The target was acetyl-CoA carboxylase from Paucilactobacillus nenjiangensis.

Target sequence: MEETVLTKKVEEDSEIILTRLKVLFKPKSQHRYHIDVVNNIYGKSYNFFFDVYHDKKRERSYPLHSIFNYKIEYLEQVLKLVKQETNLSMAFRGFEGQKWTSGKLIQRKDTHDSQSKG

Starting minibinder sequence: MVEELIEFLGLDEQEARVFRQMLENMPRMFKSASEDARRGRAREENIRIFARDVRRYLEFFADLVERALQ

Structure prediction before any mutation:
């Protein structure tokens, strides 16, 4: 059984995302931020991006990390750990019509409190 | 070859990790999307997602190059 190895990989993926997010997240007034989680079927990957919006400028998007273990169950475990350490809102793209393991439909936006503070 | 590019671009550990992922993921995405398009199986929504990810990787790379050339 490789349960311990799988748990360790989940923790590594989440820490990579969070560490890079801390480097990139520099809260500024008039800016909005969110994490974009993309189901890229052609890459067979879940791609994480850090999005920065300013009202008068084009959206900027910074790649955070790609997860190549292409199973929704694995993604959920990583997301659980990431959500414990950040309050940034998340958007889910490429998941239309898909469900979490709970059976709930994956919503395009996950409405956690979204603030420009780190 | 990749390590020489990482050094030239002045990438830190996190940037280098993303850069290596980009180099691995981009060819796979293009190959898979091209195969679907050739066979008439490319869904518009999937192509849009693919194109958006490609643009974001290209913007990341362009930023790194611009930084290195300054």
């Amino acid at each position: 059984m490789e349960e311990t190895v799988l748990t360790k990989k989940v923790e590594e993926d989440s820490e990579i995302i969070l560490t890079r997010l801390k480097v990139l997240f520099k809260p500024k007034s008039q800016h909005r931020y969110h994490i974009d989680v993309v189901n890229n079927i052609y890459g067979k990957s879940y791609n994480f991006f850090f999005d920065v919006y300013h009202d008068k400028k084009r959206e900027r998007s910074y790649p955070l990390h790609s997860i190549f273990n292409y199973k929704i169950e694995y993604l959920e475990q990583v997301l659980k750990l990431v959500k414990q350490e950040t309050n940034l809102s998340m958007a889910f793209r490429g998941f239309e019509g898909q469900k979490w393991t709970s059976g709930k439909l994956i919503q395009r936006k996950d409405t956690h409190d979204s603030q420009s503070k780190g | 070859m990749v390590e020489e590019l990482i050094e030239f671009l002045g990438l830190d550990e996190q940037e280098a990790r993303v850069f290596r992922q980009m180099l691995e993921n981009m060819p796979r995405m293009f190959k898979s999307a091209s195969e679907d398009a050739r066979r008439g199986r490319a869904r518009e929504e999937n192509i849009r997602i693919f194109a958006r990810d490609v643009r974001r990787y290209l913007e990341f790379f362009a930023d790194l190059v611009e930084r290195a050339l300054q």

All structures and binding effects described here were computed, and none should be taken as an experimental finding.

## Variant 1: binder Ile47

With threonine in place of Ile47, recognition of the target was predicted to deteriorate. The isoleucine, on the binder's third helix, had rested against the target's Tyr42, whereas threonine made no lasting contact. A shorter, more polar side chain probably covered the aromatic ring less well, and new contacts from binder Ile49 to the target's Val38 and Arg93 did not make up for it. The starting design remained the current lead.

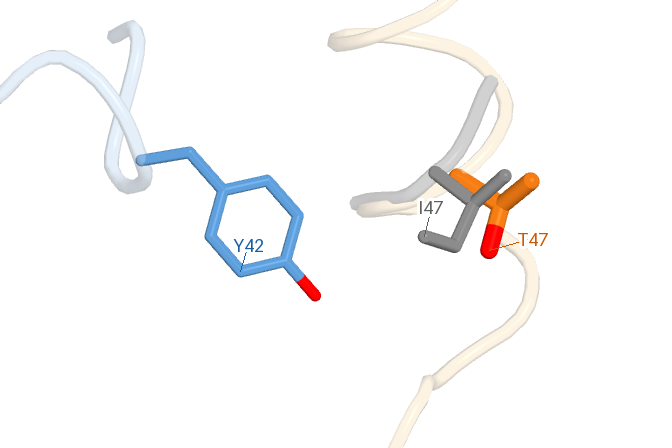
Threonine in place of binder Ile47 near target Tyr42, with the old side chain gray, the new one orange and the target's residues blue. The close-ups each come from a single predicted structure, whose polar contacts are dashed; the discussion ignores those that don't recur across predictions.

## Variant 2: binder Ile49

The variant with threonine in place of Ile49 was predicted to bind about as tightly as the current lead. On helix 3, isoleucine had lain against Gly94 in a target loop, while threonine only grazed that residue and the target's Val38 and Asn39. Contacts also shifted elsewhere, with little net effect, so the packing on Gly94 seemed dispensable. The substitution was not kept.

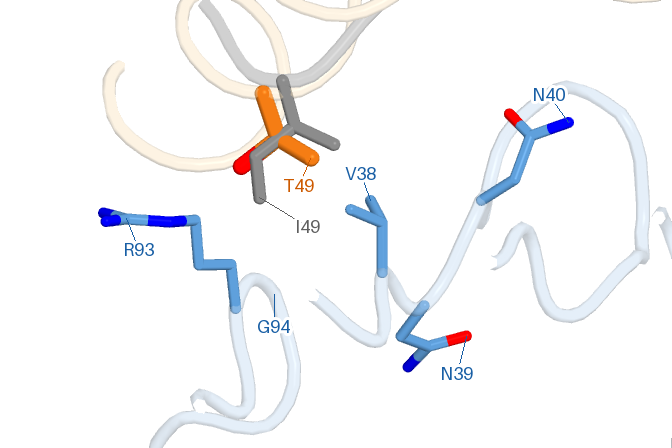
Threonine in place of binder Ile49, with target Val38, Asn39, Asn40, Arg93 and Gly94.

## Variant 3: binder Ala42

The computed effect of tyrosine in place of Ala42 was neutral. This alanine sat in a binder loop and only brushed the target's Tyr42, and the much larger tyrosine did no more. An aromatic ring can add useful surface if it settles against something, but this one apparently stayed at the margin. Alanine was retained.

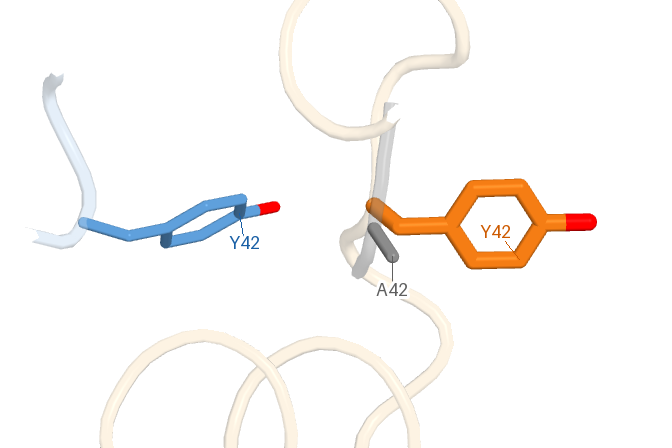
Tyrosine in place of binder Ala42, beside the target's own Tyr42.

## Variant 4: binder Arg55

When it came to lysine in place of Arg55, predicted binding stayed about where it was. The arginine, on helix 3, had held its positive charge near the target's Arg58. Lysine carried the same charge but had no persistent contact with the target, which suggested that any repulsion relieved had been minor. The current lead was unchanged.

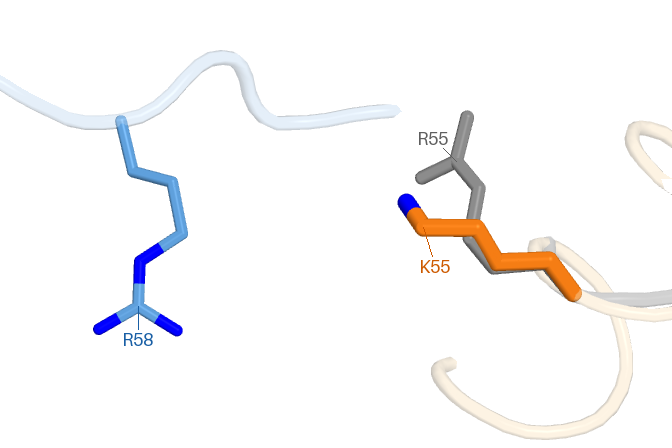
Lysine in place of binder Arg55, with target Arg58.

## Variant 5: binder Asn46

With methionine in place of Asn46, modelled binding appeared greatly diminished. Both side chains reached from helix 3 to the target's Ile41 and Tyr42, but with methionine present, the neighbouring binder Ile47 lost its hold on Tyr42. The longer side chain may have disturbed the fit around that ring, although the lost contact alone hardly explained so large a penalty. The variant was dropped.

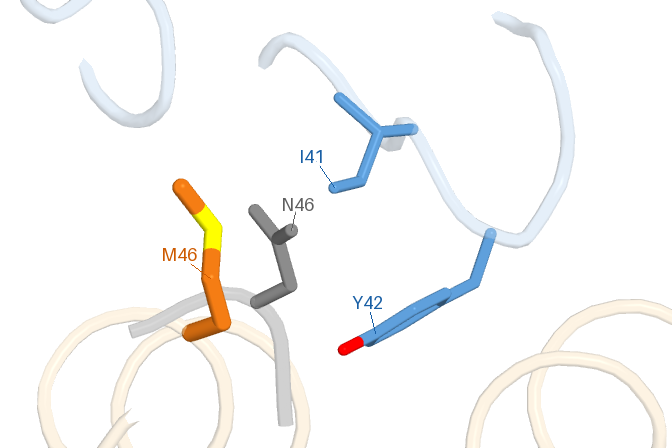
Methionine in place of binder Asn46, with target Ile41 and Tyr42.

## Variant 6: binder Asp53

With glutamine in place of Asp53, recognition of the target was predicted to improve. From helix 3, aspartate had hydrogen bonded to Asn40 and Asn47 on the target's strands and leaned on its Phe49. Glutamine preserved these interactions and added packing against the target's Val38 and Asn40. Elsewhere, binder Asn25 moved a hydrogen bond from target Asn47 to Asn40, and binder Gln14 and Arg28 lost, respectively, packing on target Thr19 and a hydrogen bond to the Gly43 backbone.

A neutral amide is generally easier to bury than a carboxylate, and it plausibly suited a surface that also carried the target's acidic Asp36 and Asp51. This variant became the current lead.

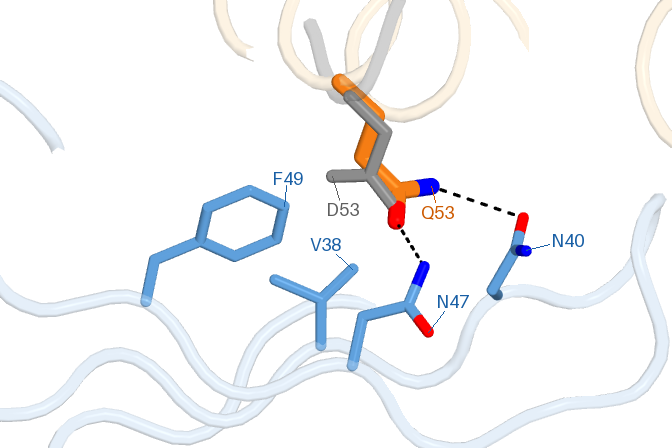
Glutamine in place of binder Asp53, with target Val38, Asn40, Asn47 and Phe49.

## Variant 7: binder Asp63

The variant with tryptophan in place of Asp63 was predicted to bind far less tightly than the current lead. The aspartate, late in helix 3, had formed a salt bridge with the target's Arg60, which tryptophan merely lay against. Along the same helix, Gln53 lost its hydrogen bond to target Asn40, Arg56 its packing on target Ser61, and Tyr57 its packing on target Pro63. The cost could have come from the missing charge pair, from the bulky indole unsettling the helix, or both. Aspartate stayed.

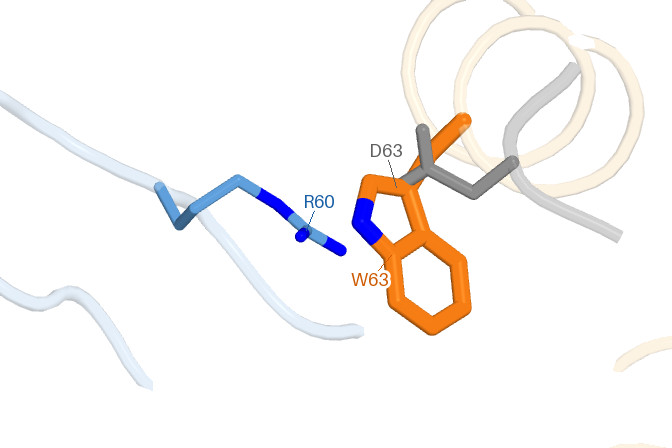
Tryptophan in place of binder Asp63, with target Arg60.

## Variant 8: binder Asn46

The modelled effect of aspartate in place of Asn46 was neutral. In the current lead this helix 3 asparagine touched the target's Tyr42, and aspartate touched Ile41 as well. The two side chains are nearly the same shape, so, set beside methionine, the result suggested that size mattered more here than charge. The substitution was not carried forward.

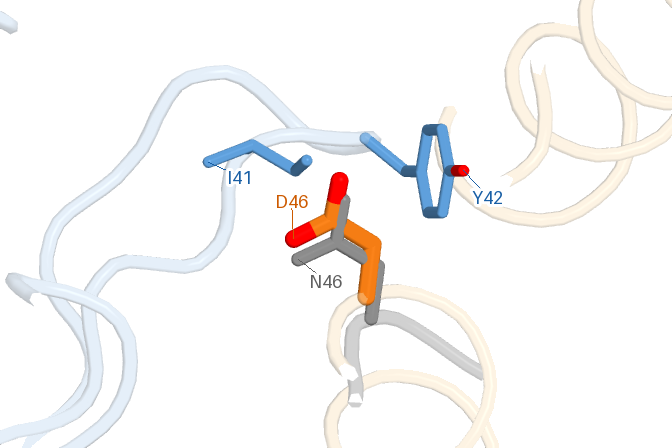
Aspartate in place of binder Asn46, with target Ile41 and Tyr42.

## Variant 9: binder Gln53

As for glycine in place of Gln53, predicted binding stayed roughly level with the current lead. Yet glycine gave up all of this helix 3 position's contacts with the target's Val38, Asn40, Asn47 and Phe49. New hydrogen bonds, from binder Ser32 to the backbone of target Tyr42 and from binder Tyr57 to target Asn47, may have compensated. The result also suggested that glutamine's earlier advantage owed more to removing the aspartate than to its own packing. Gln53 was kept.

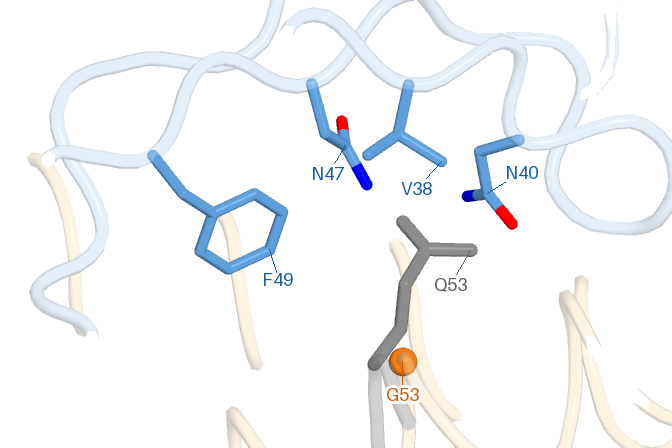
Glycine in place of binder Gln53, with target Val38, Asn40, Asn47 and Phe49.

## Variant 10: binder Ser32

With valine in place of Ser32, computed binding appeared diminished. Both residues sat against the target's Tyr42 from helix 2, so the contacts gave no clear explanation. Valine branches close to the backbone and lacks a hydroxyl, and it may have fitted poorly in a space suited to something small and polar. Serine was retained.

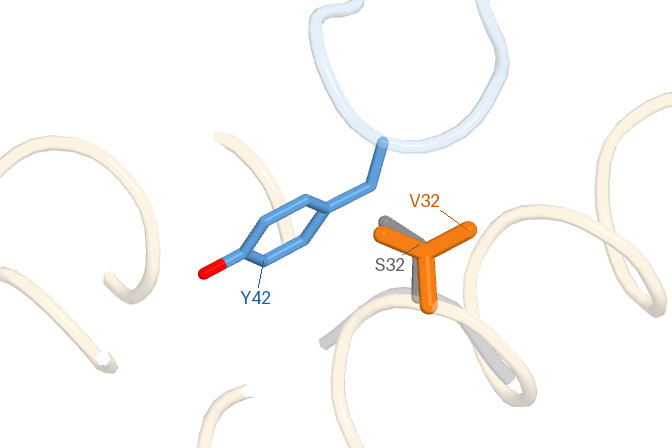
Valine in place of binder Ser32, with target Tyr42.

## Variant 11: binder Glu24

With arginine in place of Glu24, recognition of the target was predicted to improve. This helix 2 position lay against Phe68, in a target loop, both before and after, and no new interaction appeared to account for the gain. Arginine's long chain and flat, positive guanidinium group generally suit an aromatic ring better than a carboxylate does, which offered a possible reason. This variant, carrying both Arg24 and Gln53, became the current lead.

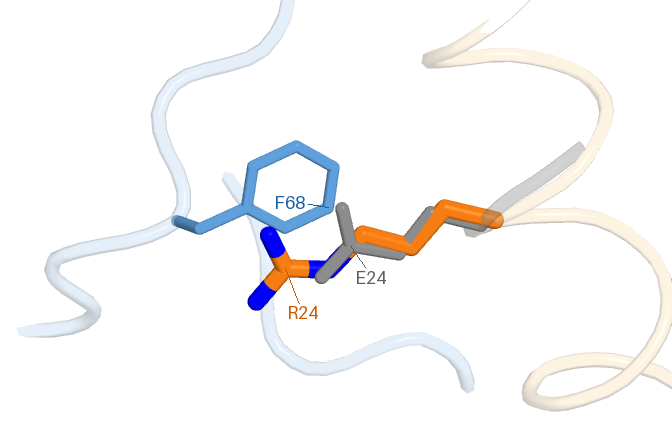
Arginine in place of binder Glu24, with target Phe68.

## Variant 12: binder Glu59

The variant with arginine in place of Glu59 was predicted to bind about as tightly as the current lead. The glutamate, on helix 3, had no stable partner on the target, and arginine only skimmed the target's Arg60. The same charge reversal had helped at position 24, so that gain probably reflected local surroundings more than the binder's overall charge. The substitution was set aside.

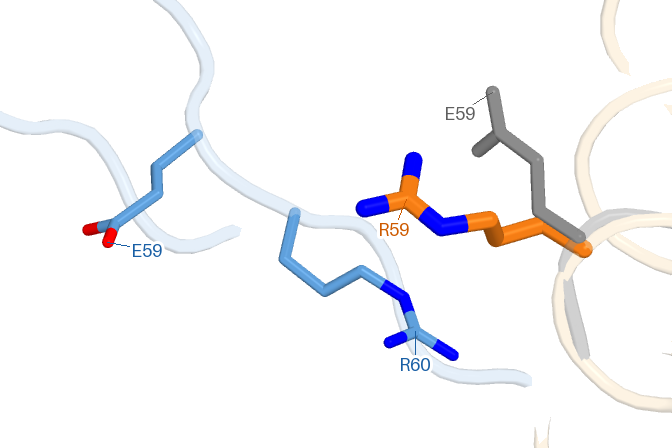
Arginine in place of binder Glu59, with the target's own Glu59 and Arg60.

## Variant 13: binder Gln21

The predicted effect of asparagine in place of Gln21 was neutral. From helix 2, glutamine had hydrogen bonded to the target's His65 and the backbone of Ser66, while lying against both and against Phe68. The shorter amide kept only the bond to His65 and the packing on Ser66. That was apparently enough, though glutamine remained in the current lead.

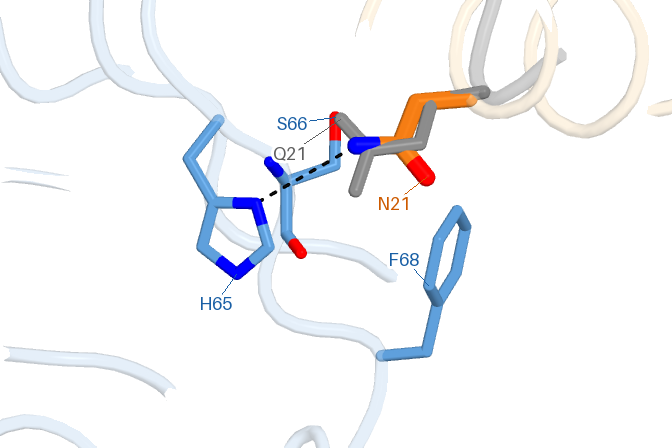
Asparagine in place of binder Gln21, with target His65, Ser66 and Phe68.

## Variant 14: binder Phe50

When it came to alanine in place of Phe50, modelled binding got worse. Alanine still touched the target's Tyr42 from helix 3, but a methyl group offers much less surface than a phenyl ring, and it probably left the tyrosine less well enclosed. A new hydrogen bond from binder Ser32 to that tyrosine's backbone did not offset the loss. Phenylalanine stayed.

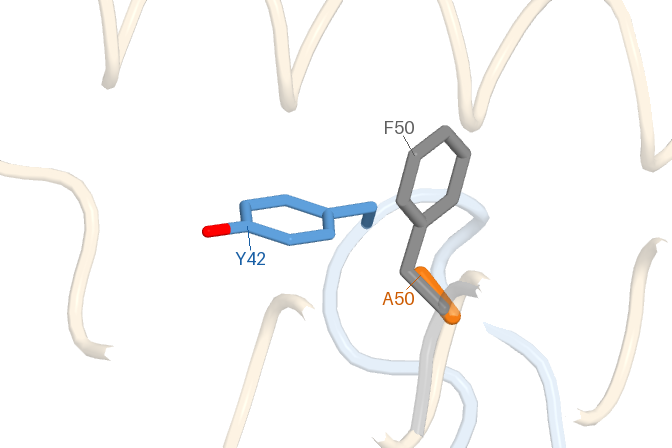
Alanine in place of binder Phe50, with target Tyr42.

## Variant 15: binder Glu45

With arginine in place of Glu45, predicted binding appeared essentially unaffected. The glutamate, early in helix 3, had sat near the target's similarly charged Glu96, and arginine lay against that residue and formed a salt bridge with it. The contacts alone would have suggested a gain. Perhaps a charge pair on this target loop was too well screened by water to contribute much. The substitution was not adopted.

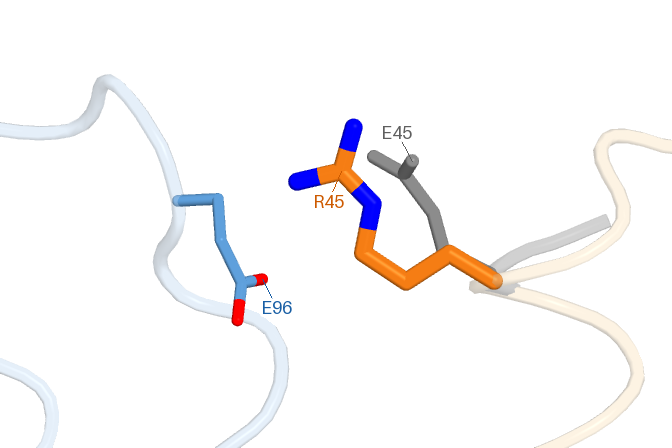
Arginine in place of binder Glu45, with target Glu96.

## Variant 16: binder Asn46

With aspartate in place of Asn46, now in the design carrying Arg24, recognition of the target was predicted to continue largely unaltered. Aspartate again kept the contact with target Tyr42 and added Ile41, although this time the binder's Asp36 lost its hydrogen bond to Tyr42. The repeat supported the view that this position tolerated either compact polar residue. Asparagine was retained.

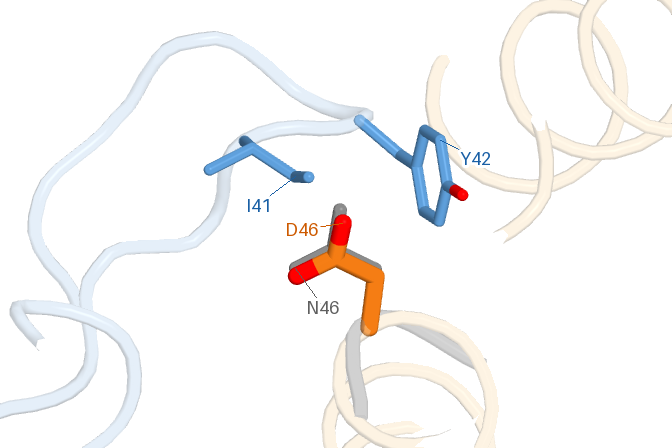
Aspartate in place of binder Asn46, beside target Ile41 and Tyr42.

## Variant 17: binder Tyr57

The variant with tryptophan in place of Tyr57 was computed to bind about as tightly as the current lead. Tyrosine, on helix 3, had rested on the target's Pro63, and the larger indole kept that contact while extending to the target's Asn47 and Phe49. Aromatic rings sit well against proline, and either seemed to serve, with no evident return on the wider footprint. Tyrosine stayed.

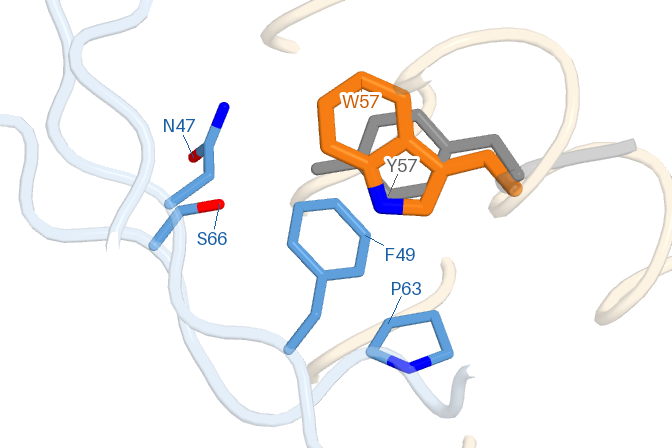
Tryptophan in place of binder Tyr57, with target Asn47, Phe49, Pro63 and Ser66.

## Variant 18: binder Ile47

The modelled effect of leucine in place of Ile47 was neutral. Leucine made only glancing contact with the target's Tyr42, while binder Asn46 picked up target Ile41 and binder Gln14 hydrogen bonded to target Arg20. Since threonine had fared worse here, a sizeable hydrophobic residue may have mattered more than close contact with the ring, perhaps by supporting its neighbours on helix 3. The current lead kept isoleucine.

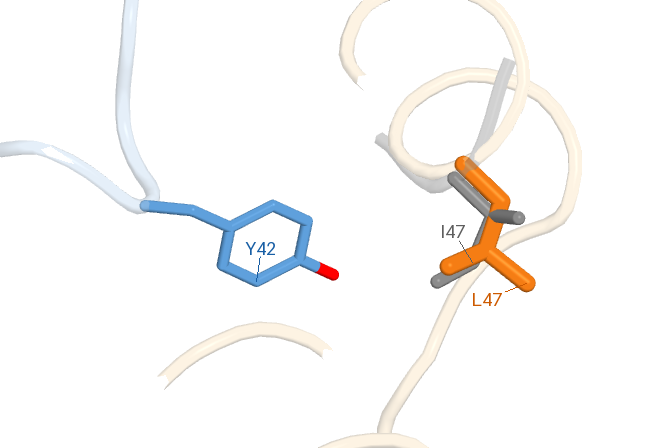
Leucine in place of binder Ile47, with target Tyr42.

## Variant 19: binder Arg52

As for asparagine in place of Arg52, predicted binding stayed about where it was. The arginine, on helix 3, had lain near the target's Arg93, and asparagine removed that pairing of positive charges without finding a steady partner of its own. As at binder positions 45 and 55, the apparent repulsion seemed to have cost little. The substitution was not kept.

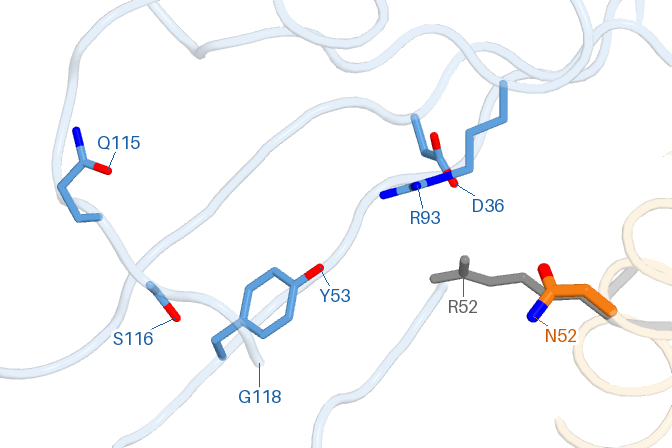
Asparagine in place of binder Arg52, with target residues including Asp36, Tyr53 and Arg93.

## The resulting design

The best design overall was variant 11, with glutamine in place of Asp53 and arginine in place of Glu24. It was predicted to bind far better than the starting design, and its interface was modelled with confidence.

Final sequence: MVEELIEFLGLDEQEARVFRQMLRNMPRMFKSASEDARRGRAREENIRIFARQVRRYLEFFADLVERALQ

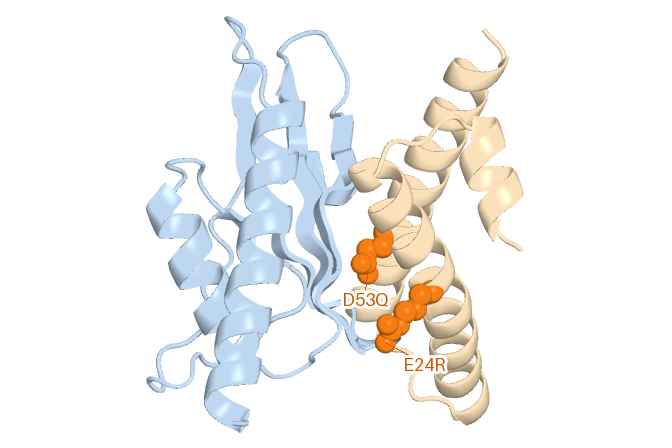
The whole final complex, with the target pale blue, the binder pale orange and the substituted binder side chains, Arg24 and Gln53, as orange spheres.

## What the predictions favored

The predictions favored a close fit around the target's Tyr42, which was surrounded by binder Met29, Ser32, Ala33 and Asp36 from helix 2 and Asn46, Ile47 and Phe50 from helix 3. They preferred phenylalanine to alanine at position 50, isoleucine or leucine to threonine at 47, compact asparagine or aspartate to methionine at 46, and serine to valine at 32. Both adding and removing bulk could be costly there.

Against the target's strands, they favored an uncharged residue at binder position 53, and beside the target's Phe68, arginine over glutamate at position 24. Either amide served at position 21, facing target His65, and either tyrosine or tryptophan at 57, facing target Pro63. Binder Arg56 formed salt bridges with the target's Asp36 and Asp51, though its importance was never tested.

Beyond the Tyr42 cluster, the substitution to avoid was tryptophan in place of the binder's Asp63. Adjusting charged side chains at binder positions 45, 52, 55 and 59 made little predicted difference, so the predictions favored attending first to shape around the target's Tyr42 and to keeping acidic residues out of binder positions 24 and 53.